Researcher: Which surface of the target, a universal stress protein from Streptococcus, does this minibinder cover?

Target: MTQQKYENIMVAVDGSREAELAFEKGVNVALRNASRLTIAHVIDTRALQSVSTFDAEVYEDLQEEAQKLMTEYKEKAQKAGVKYVDVVIELGNPKTLLSTDIPDEHKVDLIMVGATGLNAFERLLVGSSSEYILRHAKVDLLVVRDKEKTF

Starting binder: MKILKFESGNFIRLRPDSLTPFFLKDATQEERDEVVDVALRVLKEGDESLLKDSEDDYGLPPV

In silico complex, binder last:
Amino acid sequence: MTQQKYENIMVAVDGSREAELAFEKGVNVALRNASRLTIAHVIDTRALQSVSTFDAEVYEDLQEEAQKLMTEYKEKAQKAGVKYVDVVIELGNPKTLLSTDIPDEHKVDLIMVGATGLNAFERLLVGSSSEYILRHAKVDLLVVRDKEKTF
Amino acid sequence: MKILKFESGNFIRLRPDSLTPFFLKDATQEERDEVVDVALRVLKEGDESLLKDSEDDYGLPPV
Repeated sequence: MTQQKYENIMVAVDGSREAELAFEKGVNVALRNASRLTIAHVIDTRALQSVSTFDAEVYEDLQEEAQKLMTEYKEKAQKAGVKYVDVVIELGNPKTLLSTDIPDEHKVDLIMVGATGLNAFERLLVGSSSEYILRHAKVDLLVVRDKEKTF
Repeated sequence: MKILKFESGNFIRLRPDSLTPFFLKDATQEERDEVVDVALRVLKEGDESLLKDSEDDYGLPPV
């Protein structure tokens, strides 16, 4: 029995390993709280604004791929027993969308994100969106990390 | 579980699989940035030196 229950938990996903870990923990936290789960994915359009070619077919392919991914997450959460699961796909700036816009619109009271994925240049860095959310979120925040990682 | 209680009244809780900052409702941006800077040292560098082993959760949400 907890002193506080979360009513709508948002998990931000992007297909990375840490986002998968964040999703798995989000399902467990939602079950413990008997809360709604909002699975959010932002297609980051800022990089596309700097290219010389805009292609509507590329955006449609990205949205279709995102929808397939989100449907799979939704089905996994429902099979695990989460009673109400919502999927949100937005195009735009992940910093403001994840920290503020989506949480406000969907009445989210806990944000869950991964710190970031690992690669040759970024294995020791937190992603810029996760850092922005850490500094600016107006609701409680949980940063999921790989528990096998040791520094 | 490891915890750091800041003089501001804010917290960081660290578990093997997660880091959770906790902010007072009236925390200033400066107080929030203090917490975030420590959290980033943990997440980026594994620098847990300011956090202490604790079995006391200080009444924080048990997420």

Modeller: It covers the target's strand around Leu141 to Val143, the neighbouring helix bearing Glu131, Leu134 and Arg135, and a patch near the N-terminus. All structures and effects on binding here are computed, reflecting how a structure prediction model rates the interface, and none is measured.

Researcher: What does the first trial, binder Gly59 to Tyr, do?

Modeller: Computed binding stays about level. Neither residue at this position in the binder's tail holds a lasting contact with the target, so the ring seems to add little. The starting design stays.

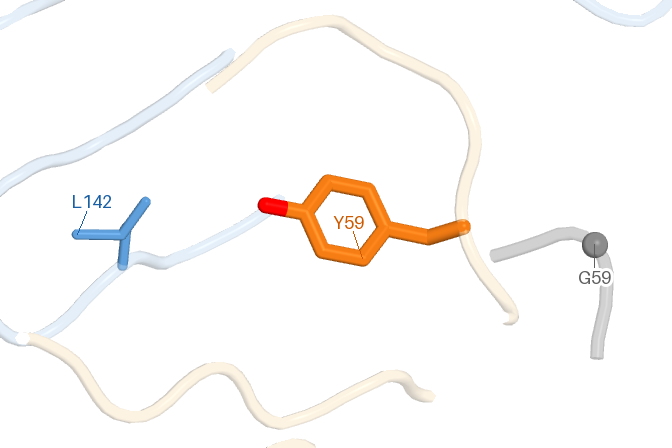
Gly59 to Tyr near target Leu142, with the old binder laid onto the new pose; close-ups show old side chains gray, new ones orange and target residues blue. In every panel, a dashed line is a polar contact in that particular model; the text follows the consensus of the predictions, so the two can differ.

Researcher: And binder Phe22 to Trp with Glu48 to Gln?

Modeller: Predicted affinity increases, making this the best design so far. In the binder's third strand, Trp22 grazes target Asp140, whereas Phe made no consistent contact. Gln48, in a loop, gives up Glu's salt bridge to target Arg145, so that bridge appears dispensable. Neither replacement can be credited alone.

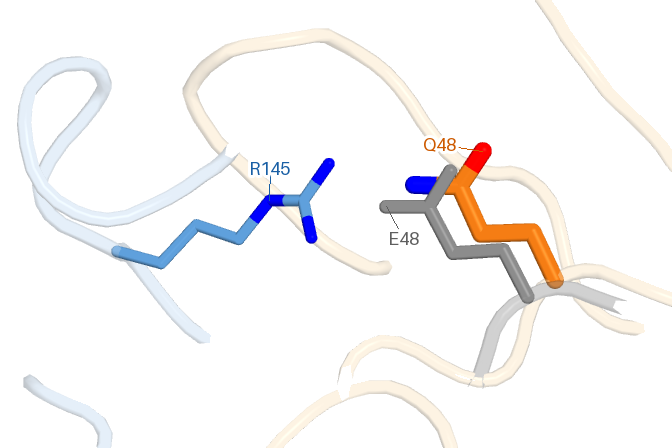
Glu48 to Gln beside target Arg145.

Researcher: Building on that, what about Pro21 to Met in the same binder strand?

Modeller: The modelled interaction gets stronger, and Met21 is carried forward. Both residues lie against target Leu134 and Leu141, but Met adds a backbone hydrogen bond with Leu141. Proline lacks an amide hydrogen, so replacing it probably lets the strands pair further. Binder Phe23 also gains contact with target Leu141 and a backbone hydrogen bond to Asp140.

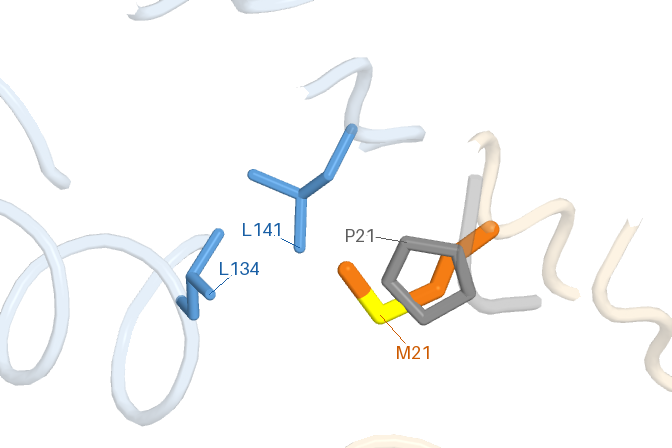
Pro21 to Met with target Leu134 and Leu141.

Researcher: How do binder Leu19 to Phe, Phe23 to Trp, Asp37 to Ser and Leu43 to Ile fare together?

Modeller: Computed binding goes down sharply, so the Met21 design stays. Strand residue Phe19 adds packing with target Val143 and Phe151, while loop residue Trp23 shifts from Leu141 to Val139 and Asp140. In the binder's helix, Ser37 loses the salt bridge to target Arg135, and Ile43 trades Val126 and Val143 for Leu118. These losses may outweigh the gains, but no single cause is isolated.

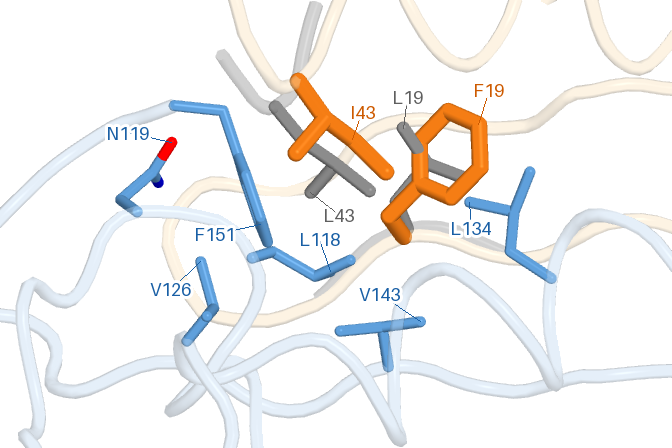
Leu43 to Ile and Leu19 to Phe among target Leu118, Val126, Val143 and Phe151.

Researcher: What about Asp33 to Ala in the binder's helix?

Modeller: Predicted affinity hardly moves, and Asp33 stays. Its starting salt bridge to target Arg135 has already faded to a glancing contact in the best design so far, so Ala presumably removes little.

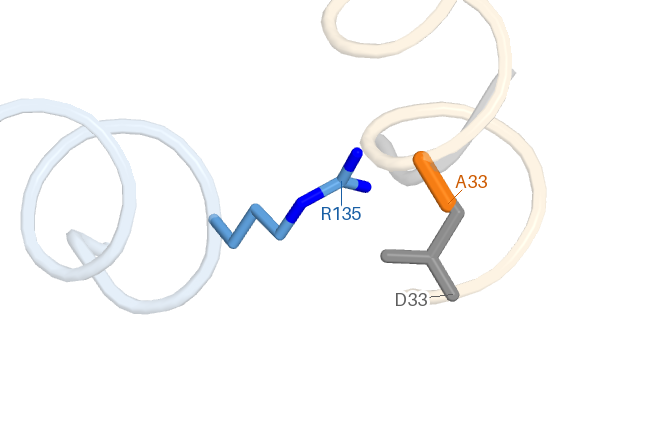
Asp33 to Ala near target Arg135.

Researcher: Suppose the binder takes Met21 to Ser, Arg32 to Leu, Pro61 to Glu and Val63 to Ile.

Modeller: That is expected to be a much weaker binder and is dropped. Small, polar Ser21 keeps the backbone bond but loses the packing with target Leu134 and Leu141. In the helix, Leu32 loses Arg's hydrogen bonds to the backbone of target Ala137 and Val139. In the tail, Glu61 leaves target Gln4 and Tyr6, and Ile63 loses Val29. Any of these could contribute.

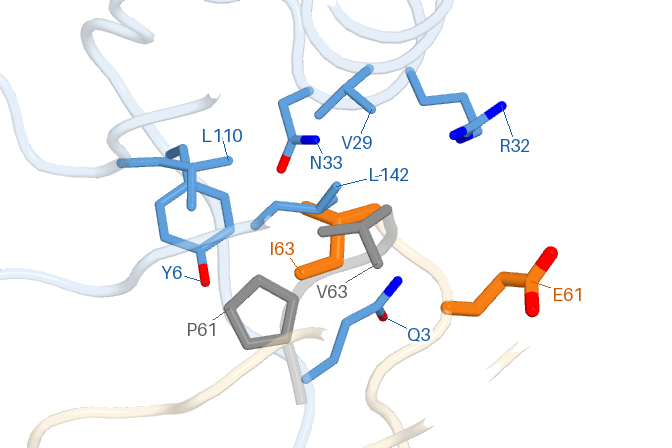
Val63 to Ile and Pro61 to Glu near target Tyr6, Val29, Arg32 and Leu142.

Researcher: And binder Phe23 to Val, Arg32 to Leu, Leu40 to Ala and Lys44 to Glu?

Modeller: By the model, it is far less likely to bind, so none is kept. Val23 loses its hold on target Asp140 and Leu141, and Leu32 again lacks Arg's hydrogen bonds. Further along the helix, Ala40 no longer reaches target Glu131, and Glu44 replaces Lys's salt bridge to that residue with a like charge, which could repel it.

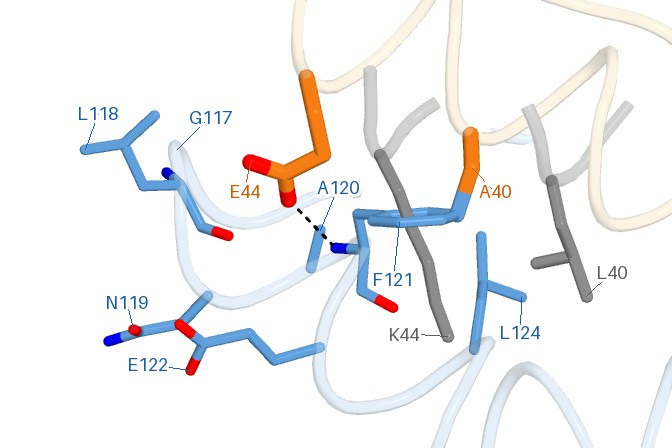
Lys44 to Glu and Leu40 to Ala near target Leu118, Glu122 and Leu124.

Researcher: What happens with Asp17 to Gly and Lys25 to Pro, both in binder loops?

Modeller: The modelled interaction is much the same, and neither is adopted here. Gly17 loses Asp's contact with target Lys147 but keeps the backbone hydrogen bond with Arg145, which needs no side chain. Binder position 25 stays clear of the target either way.

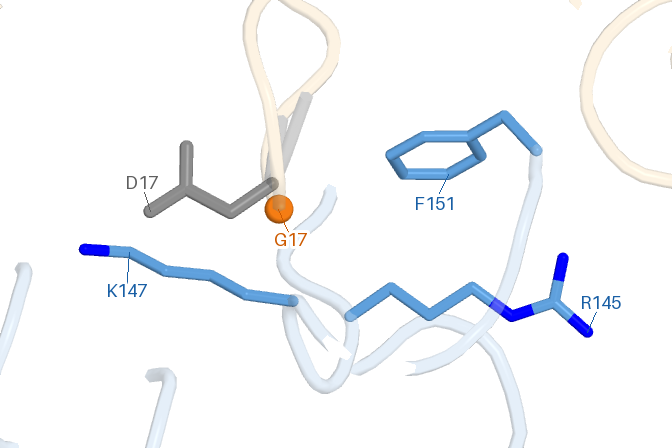
Asp17 to Gly with target Arg145, Lys147 and Phe151.

Researcher: And Leu60 to Lys in the binder's tail?

Modeller: Predicted affinity decreases, so Leu60 stays. Both residues make the same backbone hydrogen bond to target Gln3, and the contacts don't explain the drop.

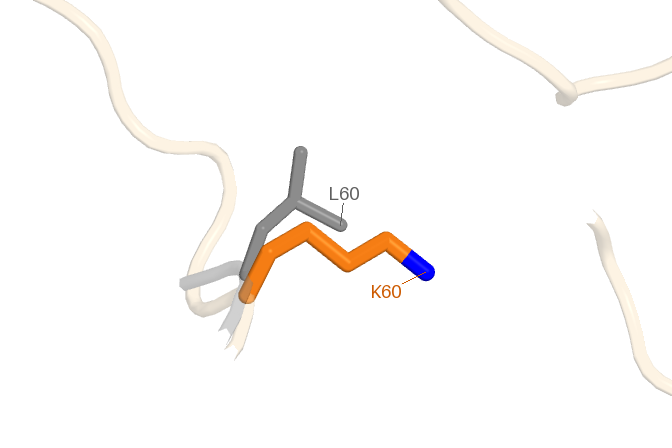
Leu60 to Lys, with no target residue close enough to draw.

Researcher: What about binder Met21 to Val with Arg32 to Leu?

Modeller: Computed binding goes down, and the pair is set aside. Val21 preserves the strand pairing but seems too short to nestle against target Leu134 and Leu141. Leu32 makes no lasting contact, and binder Asp37 loses its salt bridge to target Arg135.

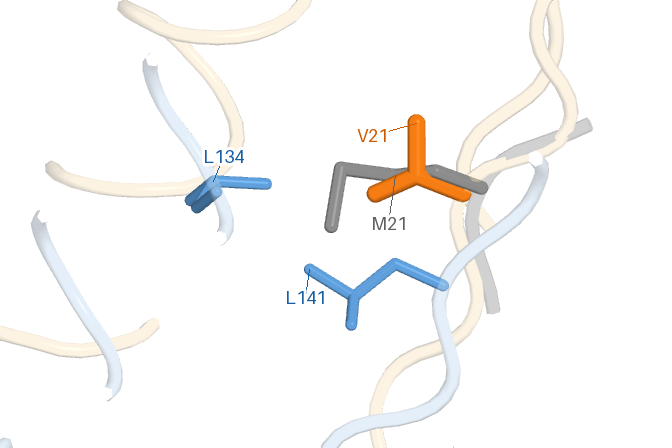
Met21 to Val beside target Leu134 and Leu141.

Researcher: What does binder Arg32 to Leu do alone?

Modeller: The modelled interaction gets much weaker, so Arg32 stays. Its long side chain rests against target Lys138 and can donate hydrogen bonds to the backbone of Ala137 and Val139, which nonpolar Leu cannot. Binder Met21 and Phe23 also lose their packing with target Leu141, suggesting that Arg32 steadies this region. The contacts don't reveal why the drop is smaller when Val21 accompanies it.

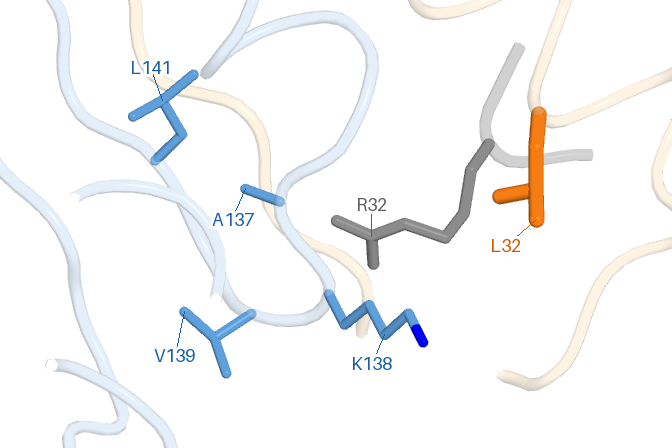
Arg32 to Leu with target Ala137, Lys138, Val139 and Leu141.

Researcher: How about Val42 to Trp and Lys44 to Gln in the binder's helix?

Modeller: This is expected to be a weaker binder and is not kept. Bulky Trp42 loses Val's contact with target Phe151 and only brushes Arg145. Neutral Gln44 cannot form the salt bridge to target Glu131. The lost charge may matter, though the trial doesn't separate the replacements.

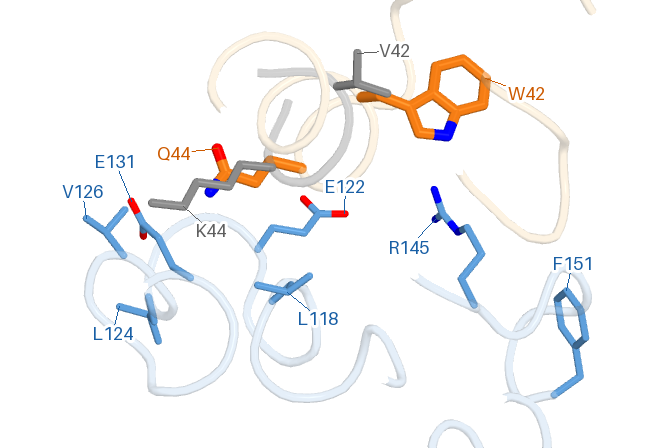
Lys44 to Gln and Val42 to Trp near target Glu131, Arg145 and Phe151.

Researcher: And binder Met21 to Ile?

Modeller: Computed binding is essentially unchanged, and Met21 stays. Ile loses target Leu134 but keeps both the backbone bond and the packing with Leu141, which may be enough. Binder Arg32 also loses its hydrogen bonds to target Ala137 and Val139 here, so those bonds alone may not explain its value.

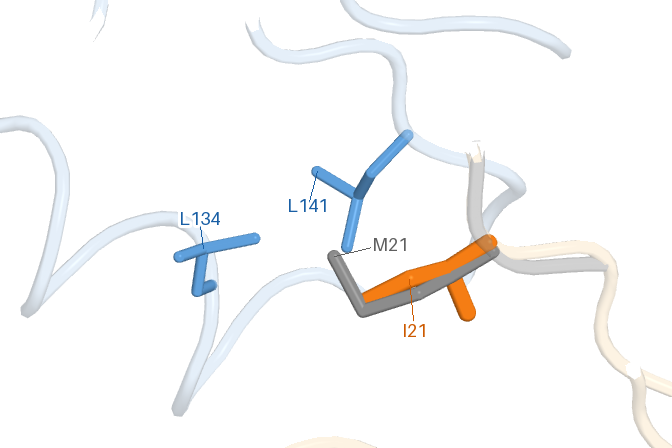
Met21 to Ile beside target Leu134 and Leu141.

Researcher: What comes of binder Phe23 to Gln with Arg32 to Lys?

Modeller: It is less likely to bind, by the model, and is discarded. Polar Gln23 keeps the backbone hydrogen bond to target Asp140 but loses the ring's contact with Leu141. Lys32 retains the charge yet makes none of Arg's contacts, hinting that reach and shape matter there, although Gln23 may share the blame.

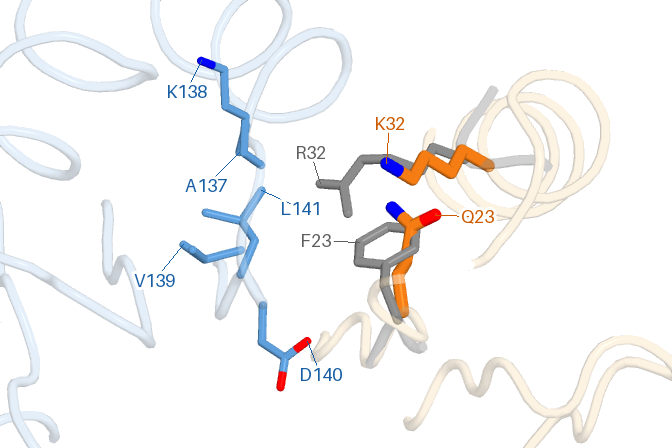
Phe23 to Gln and Arg32 to Lys along target Ala137 to Leu141.

Researcher: What about Pro16 to Ile, in the loop before the binder's third strand?

Modeller: Predicted affinity decreases steeply, so Pro16 stays. Both residues only skim target Arg145, so direct contacts explain little. Elsewhere, binder Ser18, Phe23 and Arg32 lose packing with target Lys25, Leu141 and Lys138, respectively. Perhaps branched, hydrophobic Ile suits this turn poorly and shifts the binder.

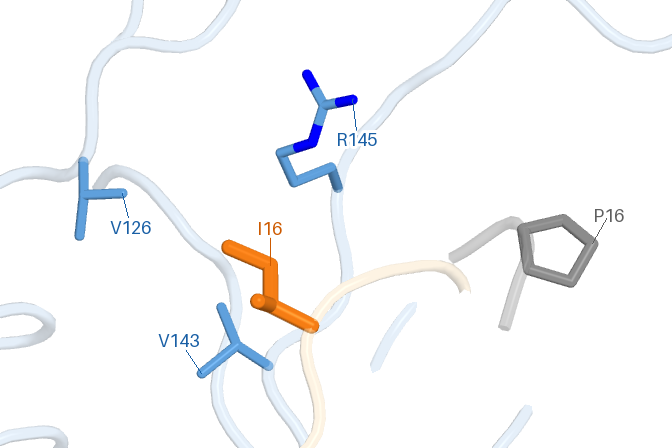
Pro16 to Ile near target Val126, Val143 and Arg145, with the old binder laid onto the new pose.

Researcher: And binder Pro16 to Asp, Asp17 to Gly, Ser18 to Val and Leu19 to Val?

Modeller: Computed binding goes up, and all four are carried forward. Asp16 forms a salt bridge with target Lys147. Val18 keeps Ser's contact with target Lys25 and adds Leu142, while Gly17 and Val19 preserve the backbone bonds with Arg145 and Val143. Asp and Gly often suit turns and Val suits strands, which may help, but the credit belongs to the set.

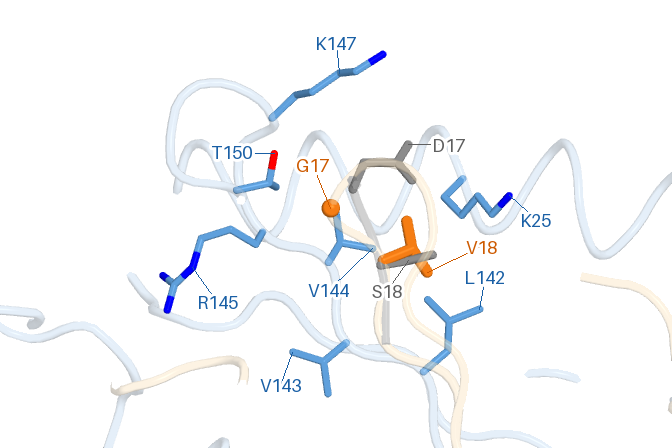
Asp17 to Gly and Ser18 to Val with target Lys25, Leu142, Arg145 and Lys147.

Researcher: Which design is best overall?

Modeller: The one from that last trial, which is expected to be a much stronger binder than the start. It carries Asp16, Gly17, Val18, Val19, Met21, Trp22 and Gln48.

Final binder: MKILKFESGNFIRLRDGVVTMWFLKDATQEERDEVVDVALRVLKEGDQSLLKDSEDDYGLPPV

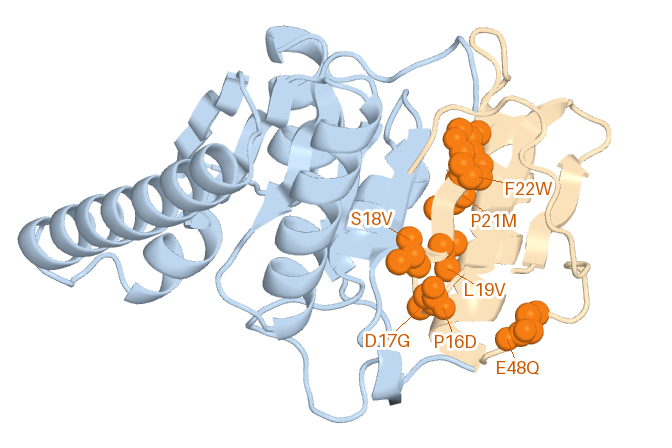
The final complex, with the target pale blue, the binder pale orange and side chains that differ from the start as orange spheres.

Researcher: So what does this target want from a binder?

Modeller: The predictions favor backbone pairing through binder positions 17, 19 and 21 with target Arg145, Val143 and Leu141. Position 21 does best with an amide hydrogen and a sizeable hydrophobic side chain, Met or Ile, with Phe23 nearby against target Leu141. They also favor binder Arg32 reaching the target's Ala137 to Val139 loop.

With support only from combined replacements, they favor binder Asp16, Asp37 and Lys44 opposite target Lys147, Arg135 and Glu131, along with Trp22 against Asp140 and hydrophobic Val18, Leu40 and Leu43 against Leu142 and Val126. Binder positions 33 and 59 look tolerant. The predictions argue against Pro at 21, Leu at 32, Ile at 16 and Lys at 60, and less certainly against small residues at 21 or losing the positive charge at 44.